# Nanobody edits at an interface with bacterial glutaredoxin

## The starting interface

The starting design was a nanobody (VHH) that met its target, a bacterial glutaredoxin, through framework residues and all three complementarity-determining regions (CDRs). All structures and outcomes described here were computed rather than measured, and real binding may differ.

Target sequence: MKIQIYTTQICPFCTAAKQLLSSKALPFDEIKVDNNPNLRAEMERLSGQYTVPQIWVSGSHVGGYTDLVECDRSGRLDAMLDD

Starting design: QVQLVESGGGLVQAGGSLRLSCAASGRTSGIEFMGWFRQAPGKEREIVGAIMWSDGATYYADSVRGRVTISRDYAQNTVYLQMNSLKPEDTAVYYCAAEAVYRRGGTKKRSAESYWGQGTQVTVSS

Modelled complex:
Amino acid sequence: MKIQIYTTQICPFCTAAKQLLSSKALPFDEIKVDNNPNLRAEMERLSGQYTVPQIWVSGSHVGGYTDLVECDRSGRLDAMLDD
Amino acid sequence: QVQLVESGGGLVQAGGSLRLSCAASGRTSGIEFMGWFRQAPGKEREIVGAIMWSDGATYYADSVRGRVTISRDYAQNTVYLQMNSLKPEDTAVYYCAAEAVYRRGGTKKRSAESYWGQGTQVTVSS
Repeated sequence: MKIQIYTTQICPFCTAAKQLLSSKALPFDEIKVDNNPNLRAEMERLSGQYTVPQIWVSGSHVGGYTDLVECDRSGRLDAMLDD
Repeated sequence: QVQLVESGGGLVQAGGSLRLSCAASGRTSGIEFMGWFRQAPGKEREIVGAIMWSDGATYYADSVRGRVTISRDYAQNTVYLQMNSLKPEDTAVYYCAAEAVYRRGGTKKRSAESYWGQGTQVTVSS
């Protein structure tokens, strides 16, 4: 899918990010990093960030929950998906 | 560890107002976000809104936009949810949540931890 999101099971803002994507009918691949230090380290390497969620759209790193909200509000999210 | 304790729930008539509080204790220095979620009977838990701890910027779900205000008392590590014009569909258990980031000792790496409160019941009668 065009959207990937790294999450943990109990993460509140991961829940919020997934709900935002679902509300726009946007499918996504969820990559759960619970108890997976190698996968967590890969997320950190690719994003430069330590927190979940981390979201990619069409191969470009958007950031976390608040970055996704701003990306959506600006129209950039829809534009990235049209590429 | 961070502990989150919600208070202020109760029974209120439709059209009324209610203010919820969530006090954070423990290792609170790493908190970056706090927020409010709710779970109505038979539904999945959903975000109500969130606040950036450093600058106070707020974000609200569309379902409550214009009817709620999130604020903080930075010194007391407390976040508030003011709810106005309450409707029966606002009936839910309301949960406080936080995300915190800490440096791991002896490394340059950071760790992120998620926290949930116990929840407080809000019931809005018609």

Residues are numbered sequentially along each chain, without an antibody scheme. Binder Phe33, Ile47, Ala50 and Glu99 gathered around target Phe13, while binder Phe37, Ala97, Ser114 and Trp116 covered its helical neighbour Pro12. Binder Tyr59 lay against target Thr66 and Val69, and binder Arg110 against the target's loop residue Tyr50. Hydrogen bonds joined the binder's Arg45 backbone to target Gln19, and binder Trp116 to the target's Ile10 backbone.

## Around target Phe13

With Gly35→Thr applied in CDR1, predicted binding was essentially maintained. The glycine had only grazed target Phe13, whereas threonine hydrogen-bonded to the target's Ile10 backbone. The pose shifted, and binder Trp116 settled against Ile10. These contacts brought no clear advantage, so the starting design remained the current lead.

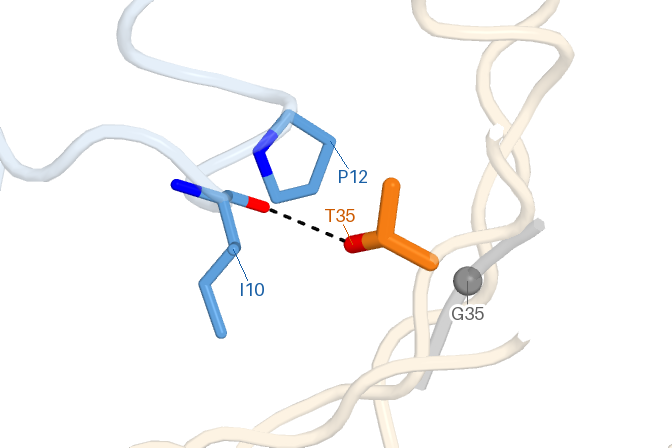
Gly35→Thr near target Ile10 and Pro12, with the old binder overlaid on the new pose, the old residue gray, the new one orange and target residues blue. Dashes in these pictures mark polar contacts in a single prediction; the description keeps to bonds found in a majority of the models.

A candidate carrying Met52→Arg in CDR2 and Glu99→Val in CDR3 was expected to gain affinity, and it became the current lead. Methionine had brushed target Thr66, while arginine found no stable partner in this model. Valine, like glutamate, rested on target Phe13. Removing a charge beside an aromatic ring plausibly helped, but neither edit was tested alone.

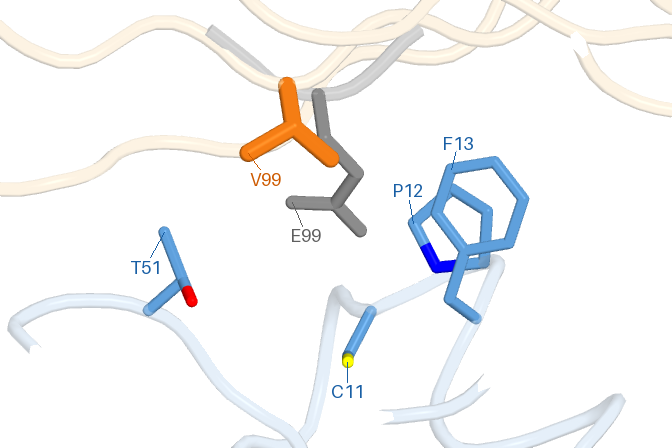
Glu99→Val beside target Cys11, Pro12, Phe13 and Thr51.

The CDR1 mutant Met34→Ile looked about level with the current lead in the predictions and was not kept. Methionine's marginal contact with target Phe13 disappeared, as did the packing of binder Phe37 against target Ala16. Position 34 appeared to contribute little directly.

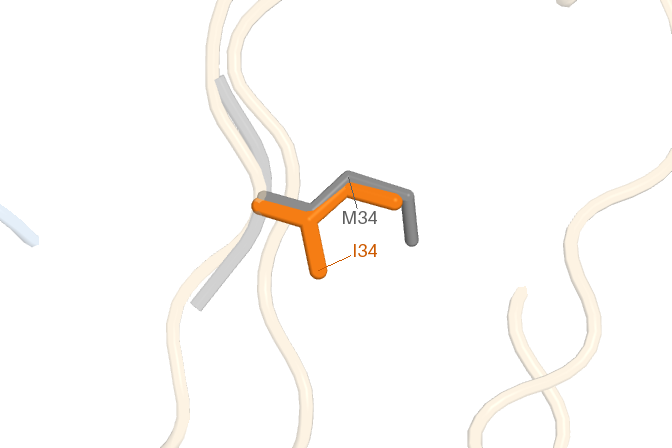
Met34→Ile, with no target residue near enough to be drawn.

## CDR3 and the target loop around Thr51

The variant combining Ala57→Ile in CDR2 with Ala112→Asp in CDR3 showed reduced predicted binding. Neither residue at position 57 engaged the target consistently. Aspartate kept alanine's contact with target Thr51 and added a salt bridge to target Arg40 and a hydrogen bond to the Val52 backbone, while binder Phe37 lost contact with target Phe13. The cost of stripping water from a carboxylate may have outweighed the new bonds, although the edits were not separated.

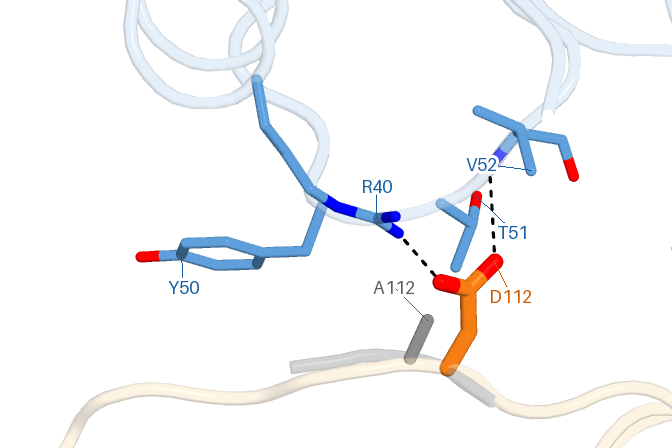
Ala112→Asp among target Arg40, Tyr50, Thr51 and Val52.

Ala112→Tyr alone was computed to be unfavorable for binding. Tyrosine extended the packing from target Thr51 to Val52 and hydrogen-bonded to the latter's backbone, and binder Ser114 gained a hydrogen bond to the target's Ile10 backbone. The added contacts did not explain the decline, though a large ring may have been hard to accommodate.

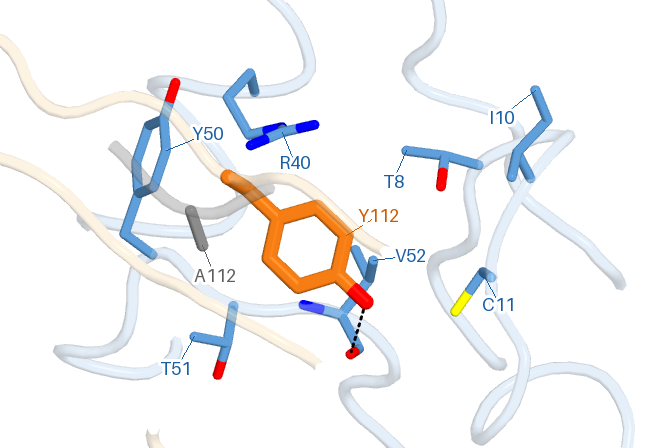
Ala112→Tyr with target residues including Ile10, Thr51 and Val52.

With Ala112→Arg and Tyr115→Asp applied, modelled binding was reduced. Arginine reached beyond target Thr51 to Tyr50, bonding to its backbone, but also lay against target Arg40, where the like charges probably repelled. Binder position 115 only skimmed target Pro12 before and after. Neither edit was retained.

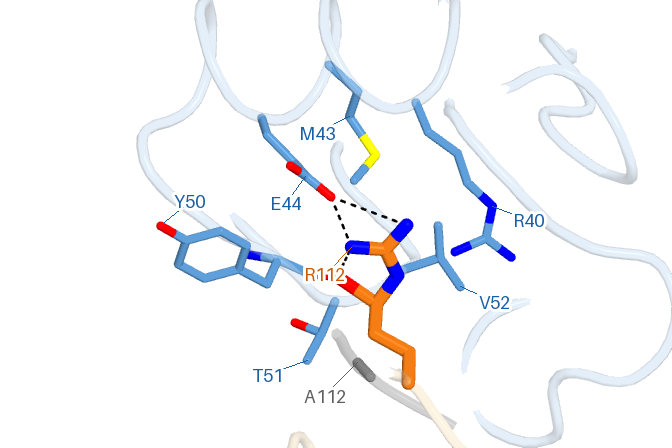
Ala112→Arg near target Arg40, Glu44, Tyr50 and Thr51.

Affinity was expected to fall when the binder carried Arg110→Ile together with Ala112→Tyr. Isoleucine preserved the contact with target Tyr50. Tyrosine lay against target Arg40, Thr51 and Val52, and the hydrogen bonds seen with Ala112→Tyr alone returned. The tyrosine could have accounted for the decline, leaving isoleucine's effect uncertain. The current lead was unchanged.

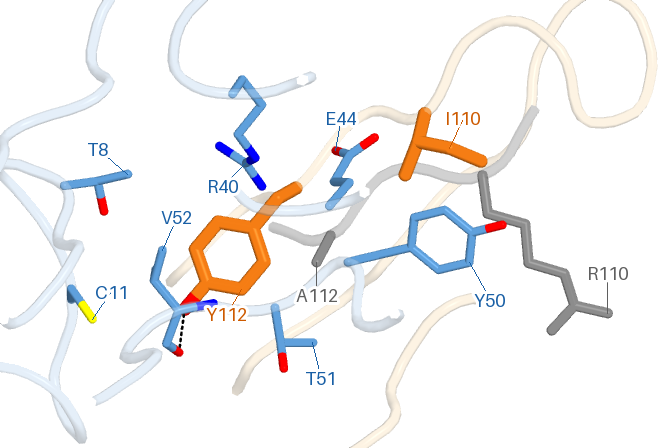
Ala112→Tyr and Arg110→Ile facing target Arg40, Tyr50, Thr51 and Val52.

## Contacts with target Cys11, Tyr50 and Glu70

The CDR3 double mutant Arg104→Ala and Ser114→Asn looked like an improvement in predicted binding and became the current lead. Position 104 made no lasting target contact in either form. Asparagine reached target Cys11 as well as Pro12, which serine had already touched, and binder Val99 gained contact with target Thr51. A closer fit at position 114 was a plausible cause, though an indirect effect of removing the arginine could not be excluded.

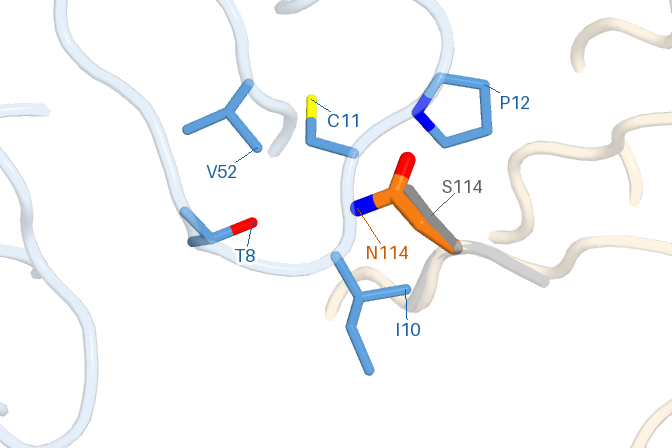
Ser114→Asn beside target Thr8, Ile10, Cys11, Pro12 and Val52.

The Gly35→Ala and Arg110→Glu variant showed greatly reduced binding in the model and was dropped. Alanine pressed against target Phe13, which glycine had scarcely reached, and glutamate stayed on target Tyr50. However, binder Phe37 lost target Phe13, and binder Val99 lost target Thr51. Because the larger threonine had been tolerated at position 35 in the starting design, the charge reversal seemed the likelier cause, but it was not isolated.

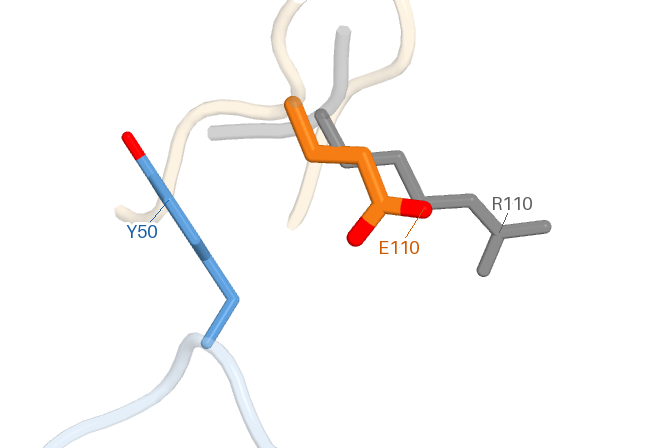
Arg110→Glu next to target Tyr50.

Tyr59→His in CDR2, paired with Asn114→Val, was predicted to be strongly unfavorable. In the current lead, Tyr59 lay against target Thr66 and Glu70, and Asn114 against target Cys11 and Pro12. The candidate could not be placed reliably on the target, so no new contacts could be read from it.

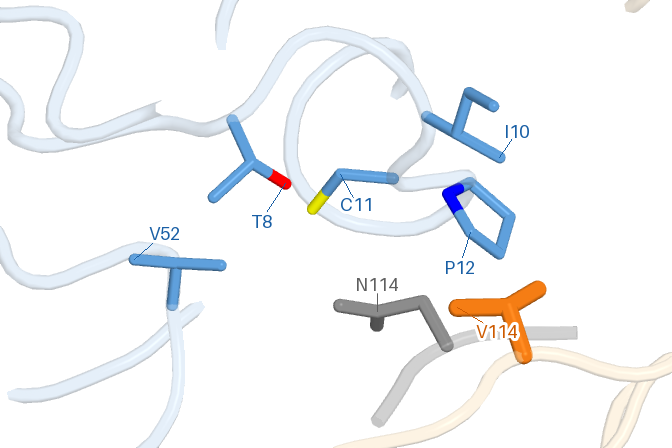
Asn114→Val in an uncertain pose near target Ile10, Cys11 and Pro12.

With Tyr59→Trp and Asn114→Lys applied, predicted binding was also sharply reduced, and the current lead stood. The binding arrangement was again too uncertain to interpret. Altering two separate contact patches at once may have unseated the binder, but neither this candidate nor the previous one showed which position mattered more.

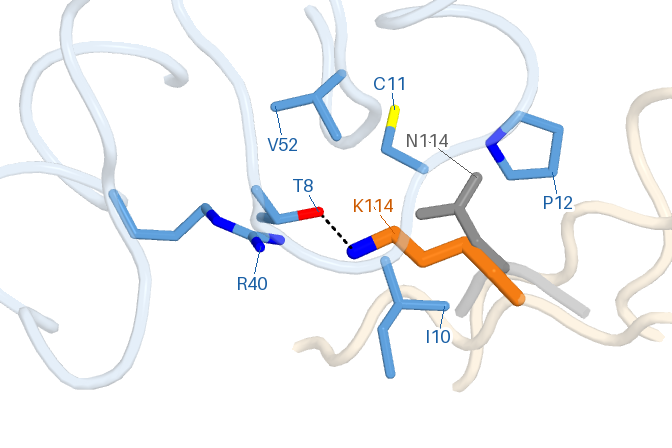
Asn114→Lys, tentatively placed near target Ile10, Cys11, Pro12 and Arg40.

## CDR1 between target Phe13 and Thr66

A binder carrying Phe33→Met was expected to gain substantially in affinity, and it became the current lead. Both side chains touched target Phe13 and Thr66, so the contact partners alone did not explain the gain. A slimmer, nonaromatic side chain may have fitted between them more comfortably than a rigid ring. As the only edit, it could be credited with the result.

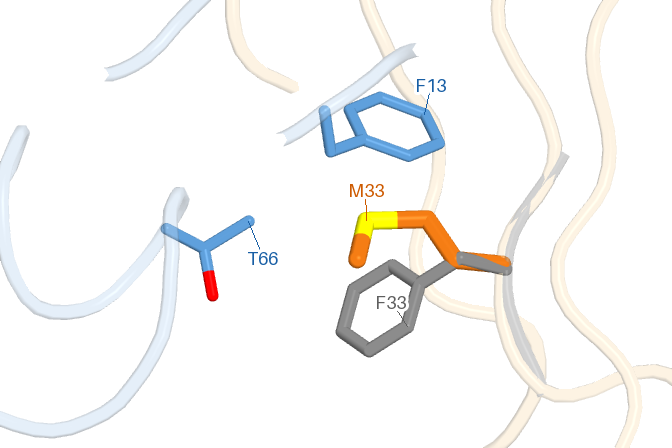
Phe33→Met beside target Phe13 and Thr66.

The mutant combining Met33→Leu with Tyr102→Lys in CDR3 looked like a further step forward in predicted binding and took over as the current lead. Leucine retained target Phe13 and Thr66, and position 102 had no regular partner before or after. A salt bridge between binder Asp62 and target Arg73 was lost. Leucine may have offered similar nonpolar packing with less flexibility to lose on binding, although its share of the gain was unresolved.

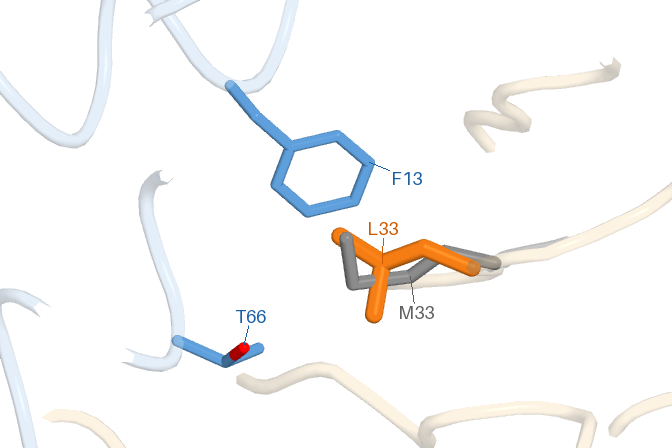
Met33→Leu with target Phe13 and Thr66.

## CDR3 at the target loops and CDR2 at Glu70

The Asn114→Phe variant showed much weaker predicted binding. In the current lead, asparagine hydrogen-bonded to the target's Ile10 backbone while touching Cys11 and Pro12. Phenylalanine kept that packing and reached target Val52, but its ring could not supply the hydrogen bond, and binder Val99 lost target Thr51. Extra nonpolar surface was apparently a poor exchange for a compact polar group.

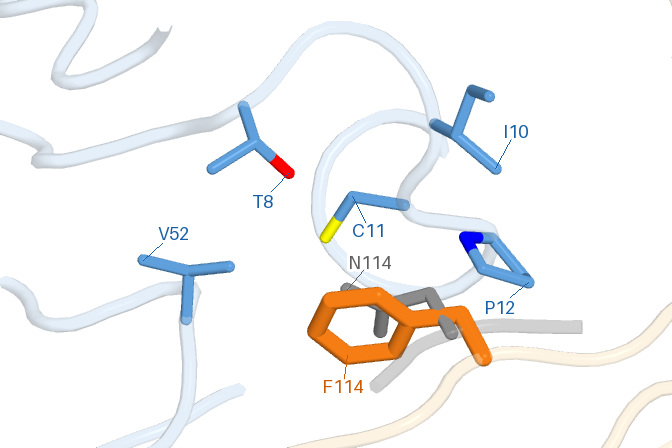
Asn114→Phe among target Ile10, Cys11, Pro12 and Val52.

Arg52→Asn with Ala112→Thr was computed to be highly unfavorable. By this stage binder Arg52 formed a salt bridge with target Glu70, which the shorter, neutral asparagine lost. Threonine kept target Thr51 but traded alanine's packing against Tyr50 for a hydrogen bond to its backbone. Either the missing charge pair or the added bulk could have contributed, and both edits were discarded.

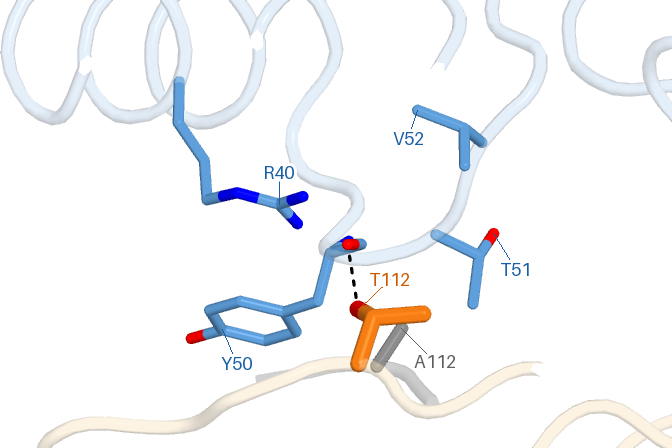
Ala112→Thr near target Arg40, Tyr50, Thr51 and Val52.

With Asn114→His applied, modelled binding was reduced, though less severely than with phenylalanine. Histidine likewise touched target Cys11, Pro12 and Val52 without bonding to the Ile10 backbone, and binder Val99 again lost target Thr51. Polarity alone seemed insufficient, suggesting that asparagine's size and geometry mattered.

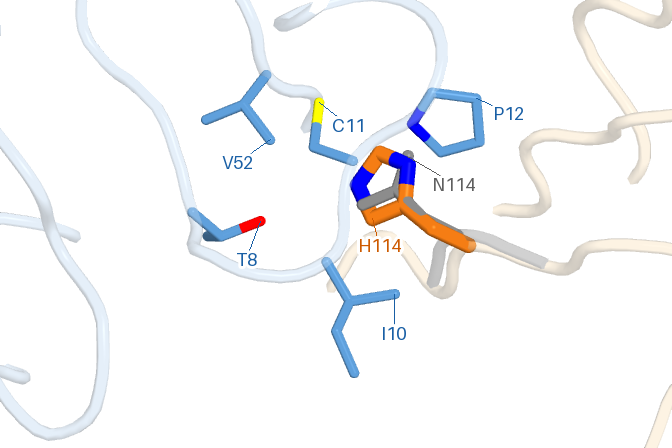
Asn114→His beside target Ile10, Cys11, Pro12 and Val52.

Affinity was expected to fall steeply for a binder carrying Arg52→Gln and Asn114→Trp. Glutamine gave up the salt bridge to target Glu70 and only brushed Thr66. Tryptophan spread across target Thr8, Ile10, Cys11 and Pro12 but lacked asparagine's hydrogen bond. Binder Trp116 bonded to the Ile10 backbone instead, and binder Asp62 regained its salt bridge with target Arg73, apparently without compensating. The loss could not be divided between the edits, and neither was kept.

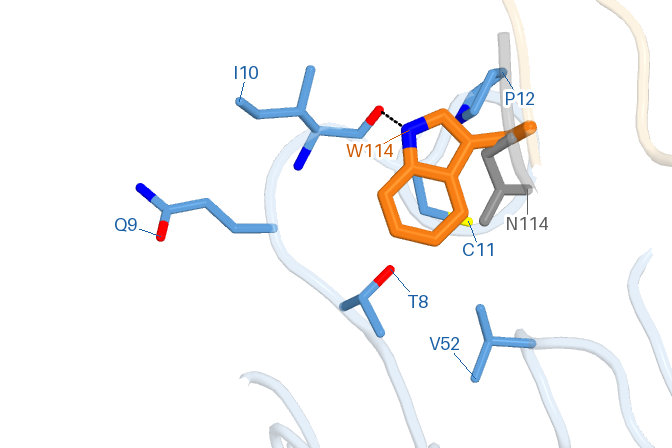
Asn114→Trp with target Thr8, Gln9, Ile10, Cys11, Pro12 and Val52.

## The complete interface

The best design overall was the candidate that introduced Met33→Leu and Tyr102→Lys. Relative to the start, it carried Phe33→Leu, Met52→Arg, Glu99→Val, Tyr102→Lys, Arg104→Ala and Ser114→Asn. It was predicted to bind far better, and its interface was modelled with confidence.

Final design: QVQLVESGGGLVQAGGSLRLSCAASGRTSGIELMGWFRQAPGKEREIVGAIRWSDGATYYADSVRGRVTISRDYAQNTVYLQMNSLKPEDTAVYYCAAVAVKRAGGTKKRSAENYWGQGTQVTVSS

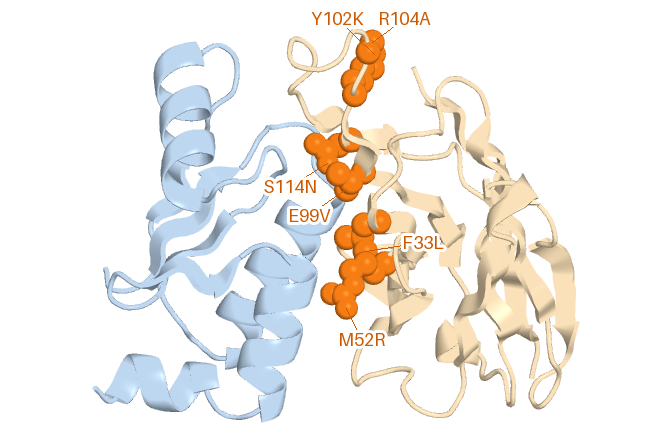
The whole final complex, with the target pale blue, the binder pale orange and side chains that differ from the start as orange spheres.

The predictions favored a nonpolar cover over target Pro12 and Phe13, formed by binder Leu33, Phe37, Ile47, Ala50, Ala97, Val99 and Trp116. The clearest single gain came from a nonaromatic hydrophobic residue at position 33. Around this core, the favored design placed binder Arg52 in a salt bridge with target Glu70, with binder Tyr59 hydrogen-bonding to the same glutamate and lying along its helix. The backbones of binder Arg45 and Tyr60 bonded to target Gln19 and Arg73, respectively.

Along the target's loops, the predictions favored a small alanine at binder position 112 and a compact amide at 114, with binder Arg110 retained against target Tyr50. They disfavored every larger residue tried at 112 and aromatic rings at 114, even when these added contacts. Replacing binder Arg52, Tyr59 or Arg110 also appeared best avoided, although that evidence came only from paired edits.